Side-chain swaps in a minibinder against acyl carrier protein

The binder covered a largely helical face of acyl carrier protein from Thermotogota, where a strip of hydrophobic side chains ran between acidic ones. The binder, 87 residues long, approached it with two helices and the loop joining them.

Target sequence: MTKNEVFGQIKKIIVEKFNLEEEEIKLGSSFVEDLGADSLDLVDLVMALEDEFGIKIEENDTDTLKCIEDVVNFIYEKLGGAADEEDVTEDVDEDSDEKVNADELDE

Starting binder: SPYRRALRRQYGKVMPLIRRMLRRGEPVSLFAVRAIMDAVAELARKGGITREQFEEVRRLLGEAVEKSSPEVKRVFRERMEEAERLL

This is the structural model for those sequences.
Amino acid sequence: MTKNEVFGQIKKIIVEKFNLEEEEIKLGSSFVEDLGADSLDLVDLVMALEDEFGIKIEENDTDTLKCIEDVVNFIYEKLGGAADEEDVTEDVDEDSDEKVNADELDE
Amino acid sequence: SPYRRALRRQYGKVMPLIRRMLRRGEPVSLFAVRAIMDAVAELARKGGITREQFEEVRRLLGEAVEKSSPEVKRVFRERMEEAERLL
């Protein structure tokens, strides 16, 4: 999974658990300070993330997961993070000669 | 009020969490039991949980902590007794 896919899945969980709108959820959103999470919310969120992604989150790790970006990065690393190794191959489609004719389509 | 709406949401979080703990069948951490019992006590203190709901929490959480450490079970029992006095 890419980080964007991880973030999208986490957003769905947070929307459901905190009854928020998707547009209120940003990578920098703090669970406690911005989303209003209490300790019960955090326990529930951790268990939901473990179940959704098939990972284990130890209590020591939960102390480091303060915002959504922390969780995205943590889960991405737990899933291997290597799913997109091929994207280091700079696709040639970006032909640099940008050319590419950006407006070569002039009507 | 937003405060009372938050209390009602808090109860709605307790039961699904306990049911998830039961489905997983794993020992429940001390932190998790404390978090649940803090929520239950606050609900009891503020009138956000009925006696029927409280008894269901006692039953299901009691099952959920059966495989947990003696300390978790002790905290569960003590906190349930304290919260019951707040009903």

Nothing was measured at the bench; all structures and binding effects were computational predictions. Each trial was built on and compared with the parent, the best design up to that point.

1. With glutamine in place of Arg24, on the binder's first helix, binding was predicted to be weaker. The arginine had rested against target Met47 and formed a salt bridge with Glu50, although it also lay near the like-charged Lys56. Glutamine offered only a hydrogen bond to target Asp51, probably a poor exchange for arginine's reach and charge. The swap was dropped.

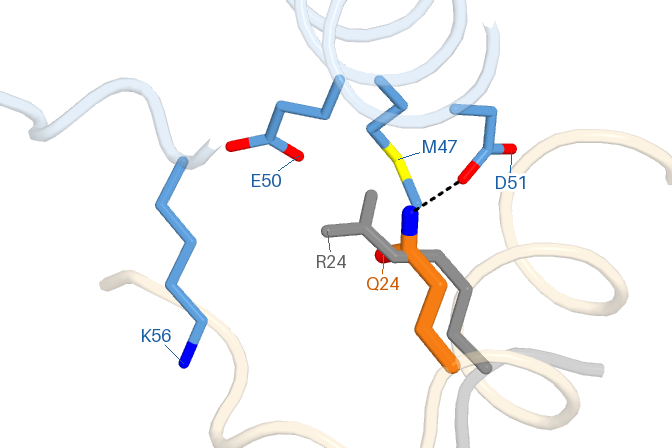
Glutamine in place of Arg24 near target Met47, Glu50, Asp51 and Lys56, with the old side chain gray, the new one orange and target residues blue. Only one of the repeated predictions is pictured each time, with dashes for its possible hydrogen bonds; a bond that most other predictions lack is treated as absent in the text.

2. Given lysine in place of Ile36, on the second helix, the binder was expected to bind far less avidly. Isoleucine had only grazed target Leu40, yet the variant yielded no reliable complex. So faint a contact did not explain this; a charge may have been unwelcome beside the leucine, or may have upset the binder's own packing. Ile36 stayed.

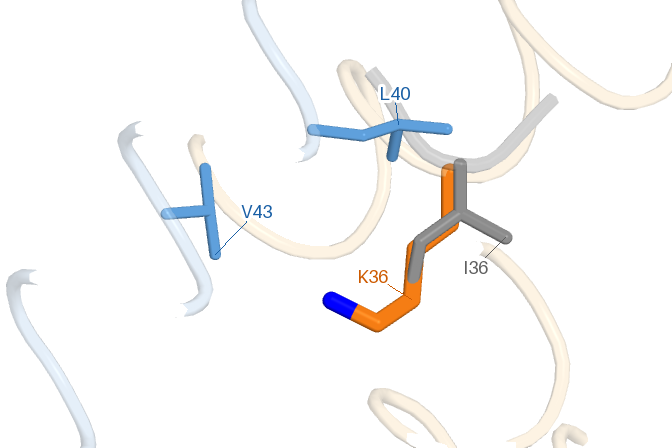
Lysine in place of Ile36, with target Leu40 and Val43.

3. Alanine in place of Lys13, leucine in place of Arg20 and leucine in place of Ala35, against the parent: predicted far worse. No credible docked arrangement emerged. The first-helix swaps removed salt bridges from Lys13 to target Asp41 and from Arg20 to target Asp51, while the second-helix swap added bulk where alanine had met target Ser39. The blame could not be divided, and all were discarded.

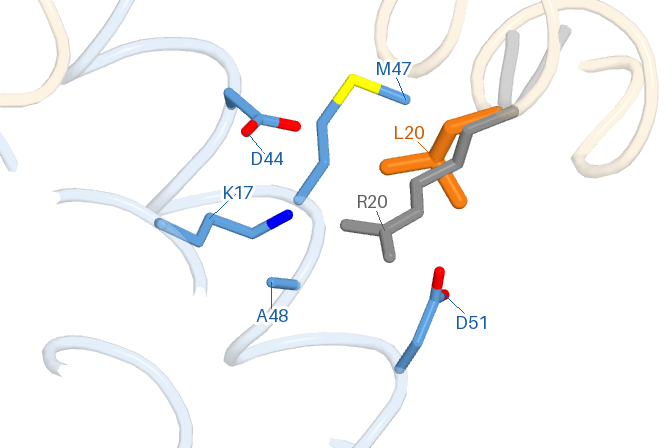
Leucine in place of Arg20, laid onto the parent's pose, near target Asp44, Met47 and Asp51.

4. If the binder carried tyrosine in place of Leu17, its modelled binding was far weaker. This first-helix leucine had nestled among target Leu40, Val43, Asp44 and Met47, in the middle of the interface. With tyrosine the binder could not be placed reliably, suggesting that a rigid ring with a polar tip did not fit there. Leucine was retained.

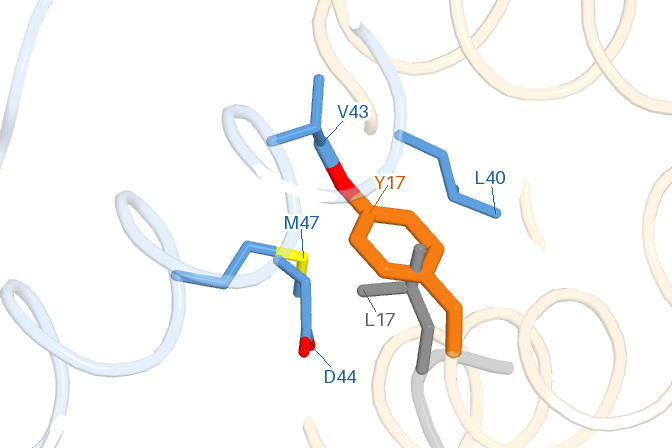
Tyrosine in place of Leu17, among target Leu40, Val43, Asp44 and Met47.

5. With glycine in place of Ala32, on the second helix, the binder was expected to bind more avidly. Alanine had pressed on target Val43, which glycine hardly reached. Elsewhere, binder Lys13 gained a salt bridge to target Asp38, and binder Ala39 settled against target Leu40. Glycine usually costs helix stability, but losing the methyl group may have let the binder seat better. This design became the parent.

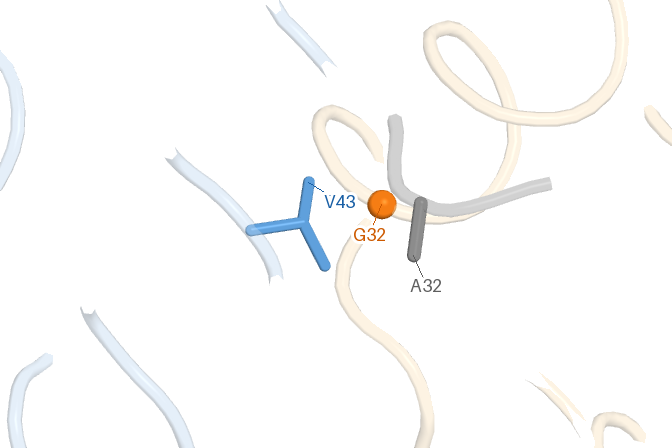
Glycine in place of Ala32, beside target Val43.

6. Alanine in place of Val14, against the parent: predicted worse. Either residue at this first-helix position merely brushed target Leu40, so the contacts gave no explanation. Valine may have helped support the binder's own structure, and it was kept.

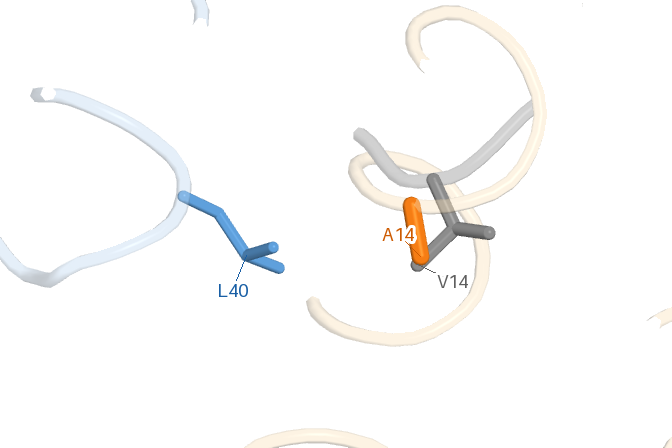
Alanine in place of Val14, beside target Leu40.

7. If valine was put in place of Arg24, computed binding fell sharply. In this parent, the arginine lay on target Met47 and paired with Glu50 and Asp51. The valine variant had no dependable pose and was rejected. As with glutamine, a shorter, uncharged side chain seemed unable to serve this acidic patch.

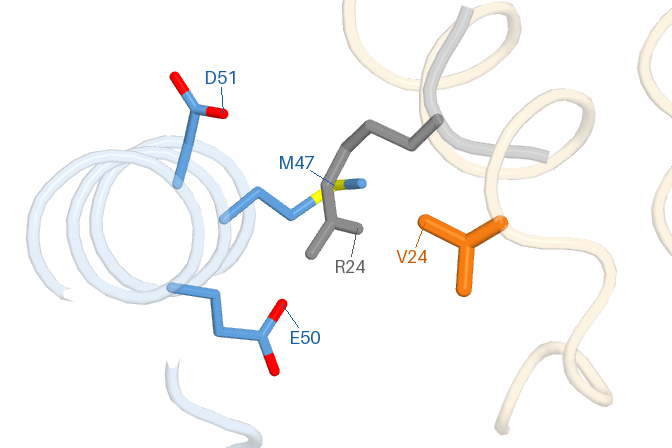
Valine in place of Arg24, with target Met47, Glu50 and Asp51.

8. With arginine in place of Gln10, alanine in place of Arg20 and leucine in place of Ser29, the binder was predicted to hold the target more tightly. On the first helix, Arg10 formed a salt bridge to target Asp38, where glutamine had only skimmed Leu40. Ala20 still touched target Met47, giving up Ala48 and the salt bridges to Asp44 and Asp51, but escaping the like charge of target Lys17. In the loop, Leu29 lay against target Glu58 and Glu59, whereas serine had scarcely reached Glu59. Binder Arg24 also gained packing on target Asp51, and binder Phe31 on target Thr62. No swap could be credited alone; together they made the new parent.

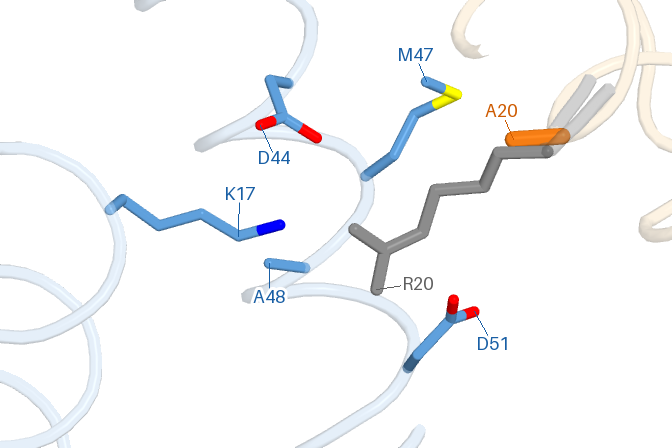
Alanine in place of Arg20, with target Lys17, Asp44, Met47, Ala48 and Asp51.

9. Threonine in place of Val14, glycine in place of Leu29 and serine in place of Gly32, against the parent: predicted far worse. Thr14 remained marginal to target Leu40, Gly29 surrendered the loop's packing on target Glu58 and Glu59, and Ser32 pressed on target Val43 as alanine once had. Binder Lys13 lost target Asp38 and Leu40, and binder Arg24 no longer packed on target Asp51. The binder had perhaps shifted, though the responsible swap was unclear. None was kept.

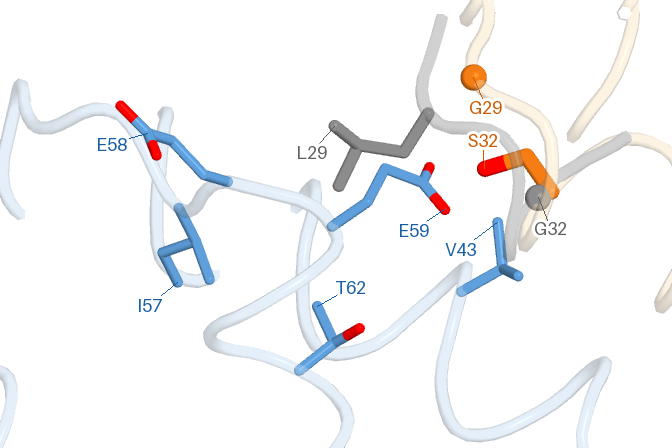
Glycine in place of Leu29 and serine in place of Gly32, with target Val43, Glu58 and Glu59.

10. If the binder had glutamate in place of Arg34, it was predicted to bind about as strongly. Neither side chain at this second-helix position made lasting contact with the target, which probably explained why a charge reversal was tolerated. The parent stood.

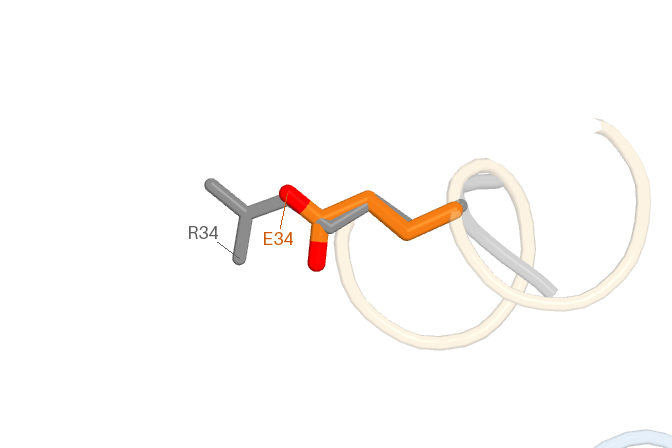
Glutamate in place of Arg34, with no target residue close enough to be drawn.

11. With methionine in place of Val14, lysine in place of Leu17 and glutamate in place of Ala35, the binder was expected to bind much less avidly. Met14 still only grazed target Leu40. Lys17 made a salt bridge to target Asp44 and kept Leu40, but let go of Val43 and Met47. Glu35 met target Val43 as well as Ser39. Binder Lys13 came off target Leu40, and binder Glu26 lost its salt bridge to target Lys56. Bringing charges onto the hydrophobic strip was a plausible cause, though not isolated. The set was dropped.

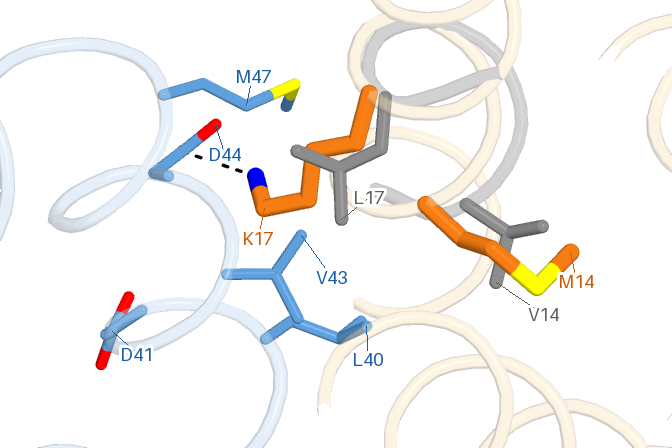
Lysine in place of Leu17 and methionine in place of Val14, with target Leu40, Val43, Asp44 and Met47.

12. Valine in place of Ala39, against the parent: predicted about equivalent. Both residues leaned on target Leu40 from the second helix. The salt bridge from binder Arg10 to target Asp38 disappeared, hinting that it was not essential. Alanine stayed.

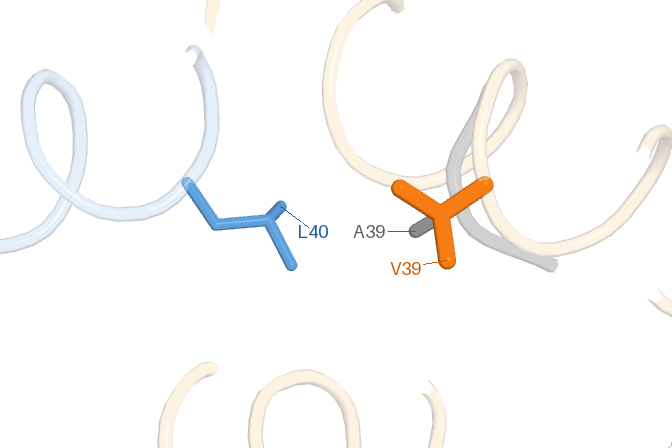
Valine in place of Ala39, beside target Leu40.

13. If aspartate was put in place of Leu29, modelled binding was far weaker. Leucine's packing on target Glu58 and Glu59 gave way to a negative charge beside Glu59. The backbone hydrogen bonds from binder Leu30 and Phe31 to that glutamate vanished, binder Arg24 lost its packing on target Asp51, and binder Glu26 ended up near target Glu50. Repulsion had probably displaced the loop, and the swap was rejected.

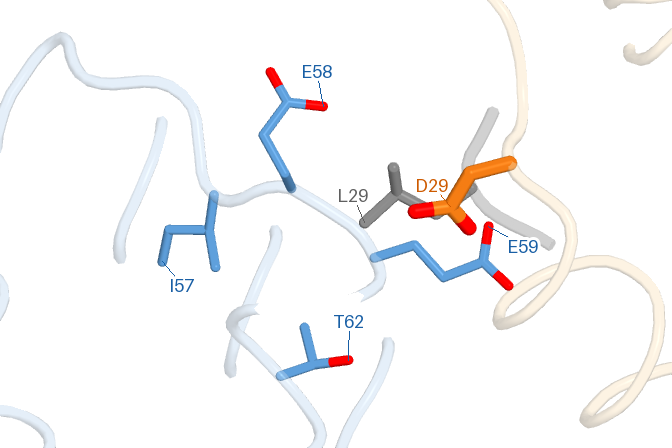
Aspartate in place of Leu29, with target Ile57, Glu58, Glu59 and Thr62.

14. With tryptophan in place of Ala20, the binder was expected to bind far less avidly. Tryptophan kept alanine's contact with target Met47, reached Ala48 and hydrogen-bonded to Asp51. However, binder Leu17 lost target Leu40, and binder Arg24 stopped packing on target Asp51. The broad ring seemed to win its contacts at its neighbours' expense. Ala20 remained.

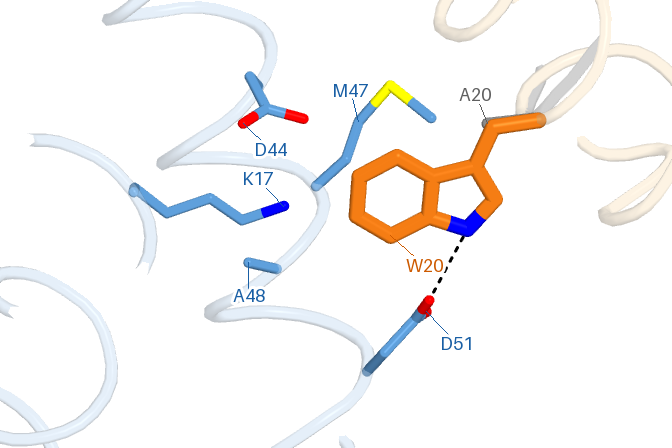
Tryptophan in place of Ala20, with target Met47, Ala48 and Asp51.

15. Histidine in place of Lys13, tryptophan in place of Glu26 and tryptophan in place of Phe31, against the parent: predicted far worse. His13 stayed on target Leu40 but traded salt bridges with Asp38 and Asp41 for hydrogen bonds to Asp41 and Asp44. In the loop, Trp26 lay on target Glu50 and Lys56 without glutamate's salt bridge to the lysine. On the second helix, Trp31 kept phenylalanine's contacts with target Leu42, Val43, Val46 and Thr62 and added packing on Glu59. Binder Arg24 again lost its packing on target Asp51. Lost charge pairs or added bulk could have been responsible, and nothing was carried forward.

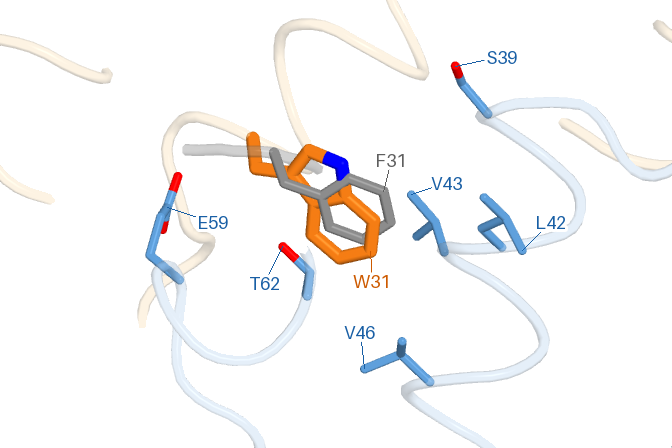
Tryptophan in place of Phe31, with target Leu42, Val43, Val46, Glu59 and Thr62.

16. If the binder carried threonine in place of Lys13, phenylalanine in place of Leu17 and arginine in place of Ile36, computed binding dropped steeply. No trustworthy complex was obtained. The swaps removed the lysine's pairing with target Asp38 and Asp41, put a ring in the central leucine's seat and set a charge near target Leu40. The latter two echoed trials 4 and 2, so either might have sufficed. All were discarded.

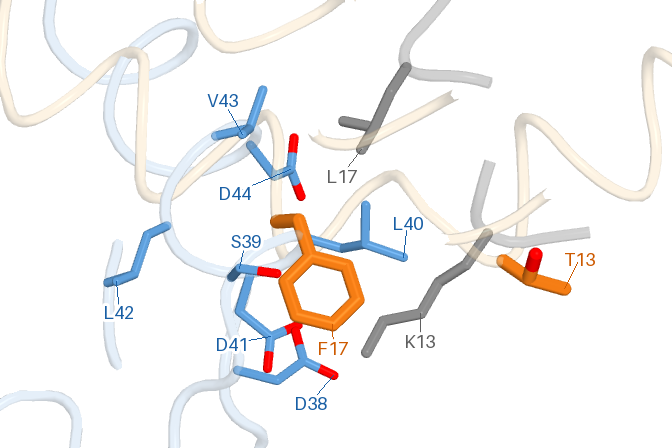
Phenylalanine in place of Leu17 and threonine in place of Lys13, laid onto the parent's pose, near target Asp38, Leu40, Asp41 and Val43.

17. With proline in place of Arg10, methionine in place of Phe31 and valine in place of Ala35, the binder was expected to bind less avidly. Pro10 lost the salt bridge to target Asp38 and may have strained the first helix. Met31 held target Val43, Thr62 and the backbone bond to Glu59, but not Leu42 or Val46. Val35 extended from target Ser39 to Leu40 and Val43. Their effects could not be separated, and the parent stood.

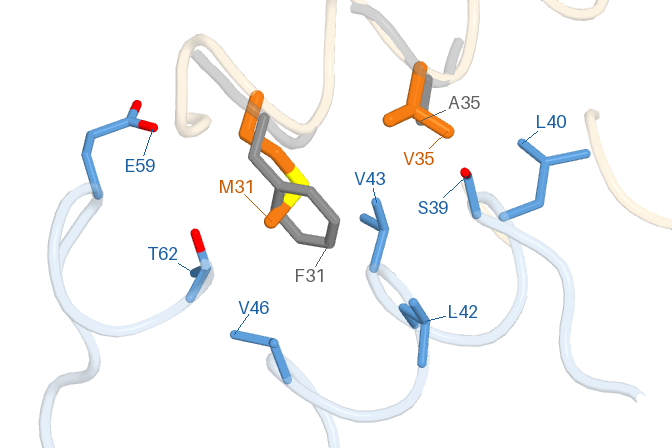
Methionine in place of Phe31 and valine in place of Ala35, with target Ser39, Leu40, Leu42, Val43, Val46 and Thr62.

18. Valine in place of Phe31, against the parent: predicted about equivalent. Valine gave up the ring's packing on target Leu42, Val43, Val46 and Thr62, but rested on Glu59 and preserved the backbone hydrogen bond to it. The ring apparently mattered less than its contacts suggested. With no clear gain, Phe31 stayed.

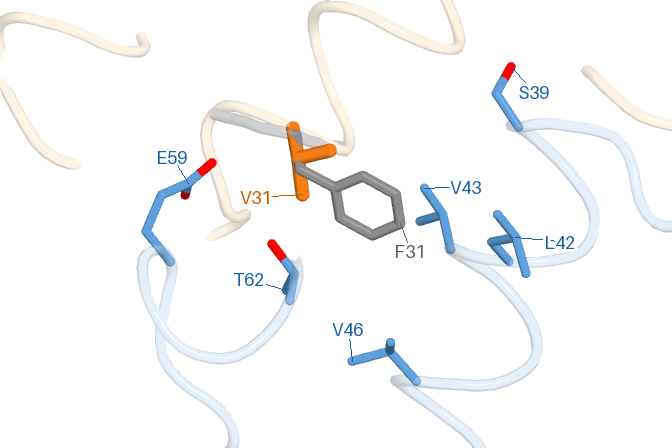
Valine in place of Phe31, with target Leu42, Val43, Val46, Glu59 and Thr62.

The best design was that of trial 8, carrying Arg10, Ala20, Leu29 and Gly32. Its interface was modelled with confidence, and its predicted binding was far better than that of the starting binder.

Final binder: SPYRRALRRRYGKVMPLIRAMLRRGEPVLLFGVRAIMDAVAELARKGGITREQFEEVRRLLGEAVEKSSPEVKRVFRERMEEAERLL

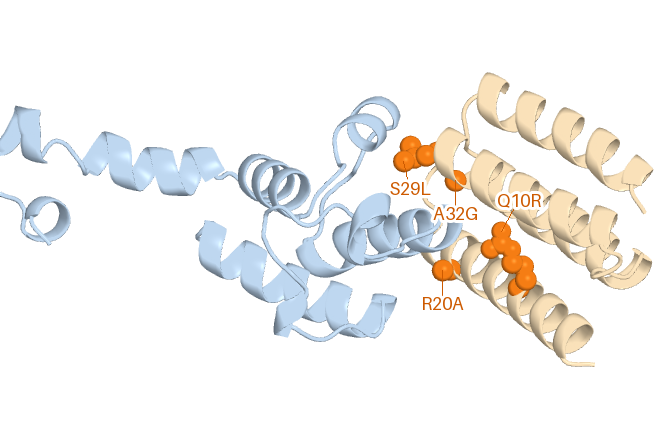
The final complex, with the target pale blue, the binder pale orange and side chains that differ from the start as orange spheres.

For this target, the predictions favored a close-fitting hydrophobic centre bordered by complementary charges. Binder Leu17 covered target Leu40, Val43 and Met47, with binder Met21 also on Met47. Arginine was favored at binder position 24, facing target Glu50 and Asp51. Binder Lys13, paired with target Asp38 and Asp41, and binder Glu26, paired with target Lys56, appeared worth keeping, although neither was changed alone. Glycine suited position 32, opposite target Val43. Alanine at 20 and leucine at 29 were favored as part of a set with Arg10, with the backbone of binder residues 30 and 31 bonded to target Glu59. Positions 31, 34 and 39 allowed some latitude. The predictions disfavored aromatic rings at 17 and 20, shorter neutral residues at 24, a negative charge at 29, a positive charge at 36 and trimming Val14 to alanine.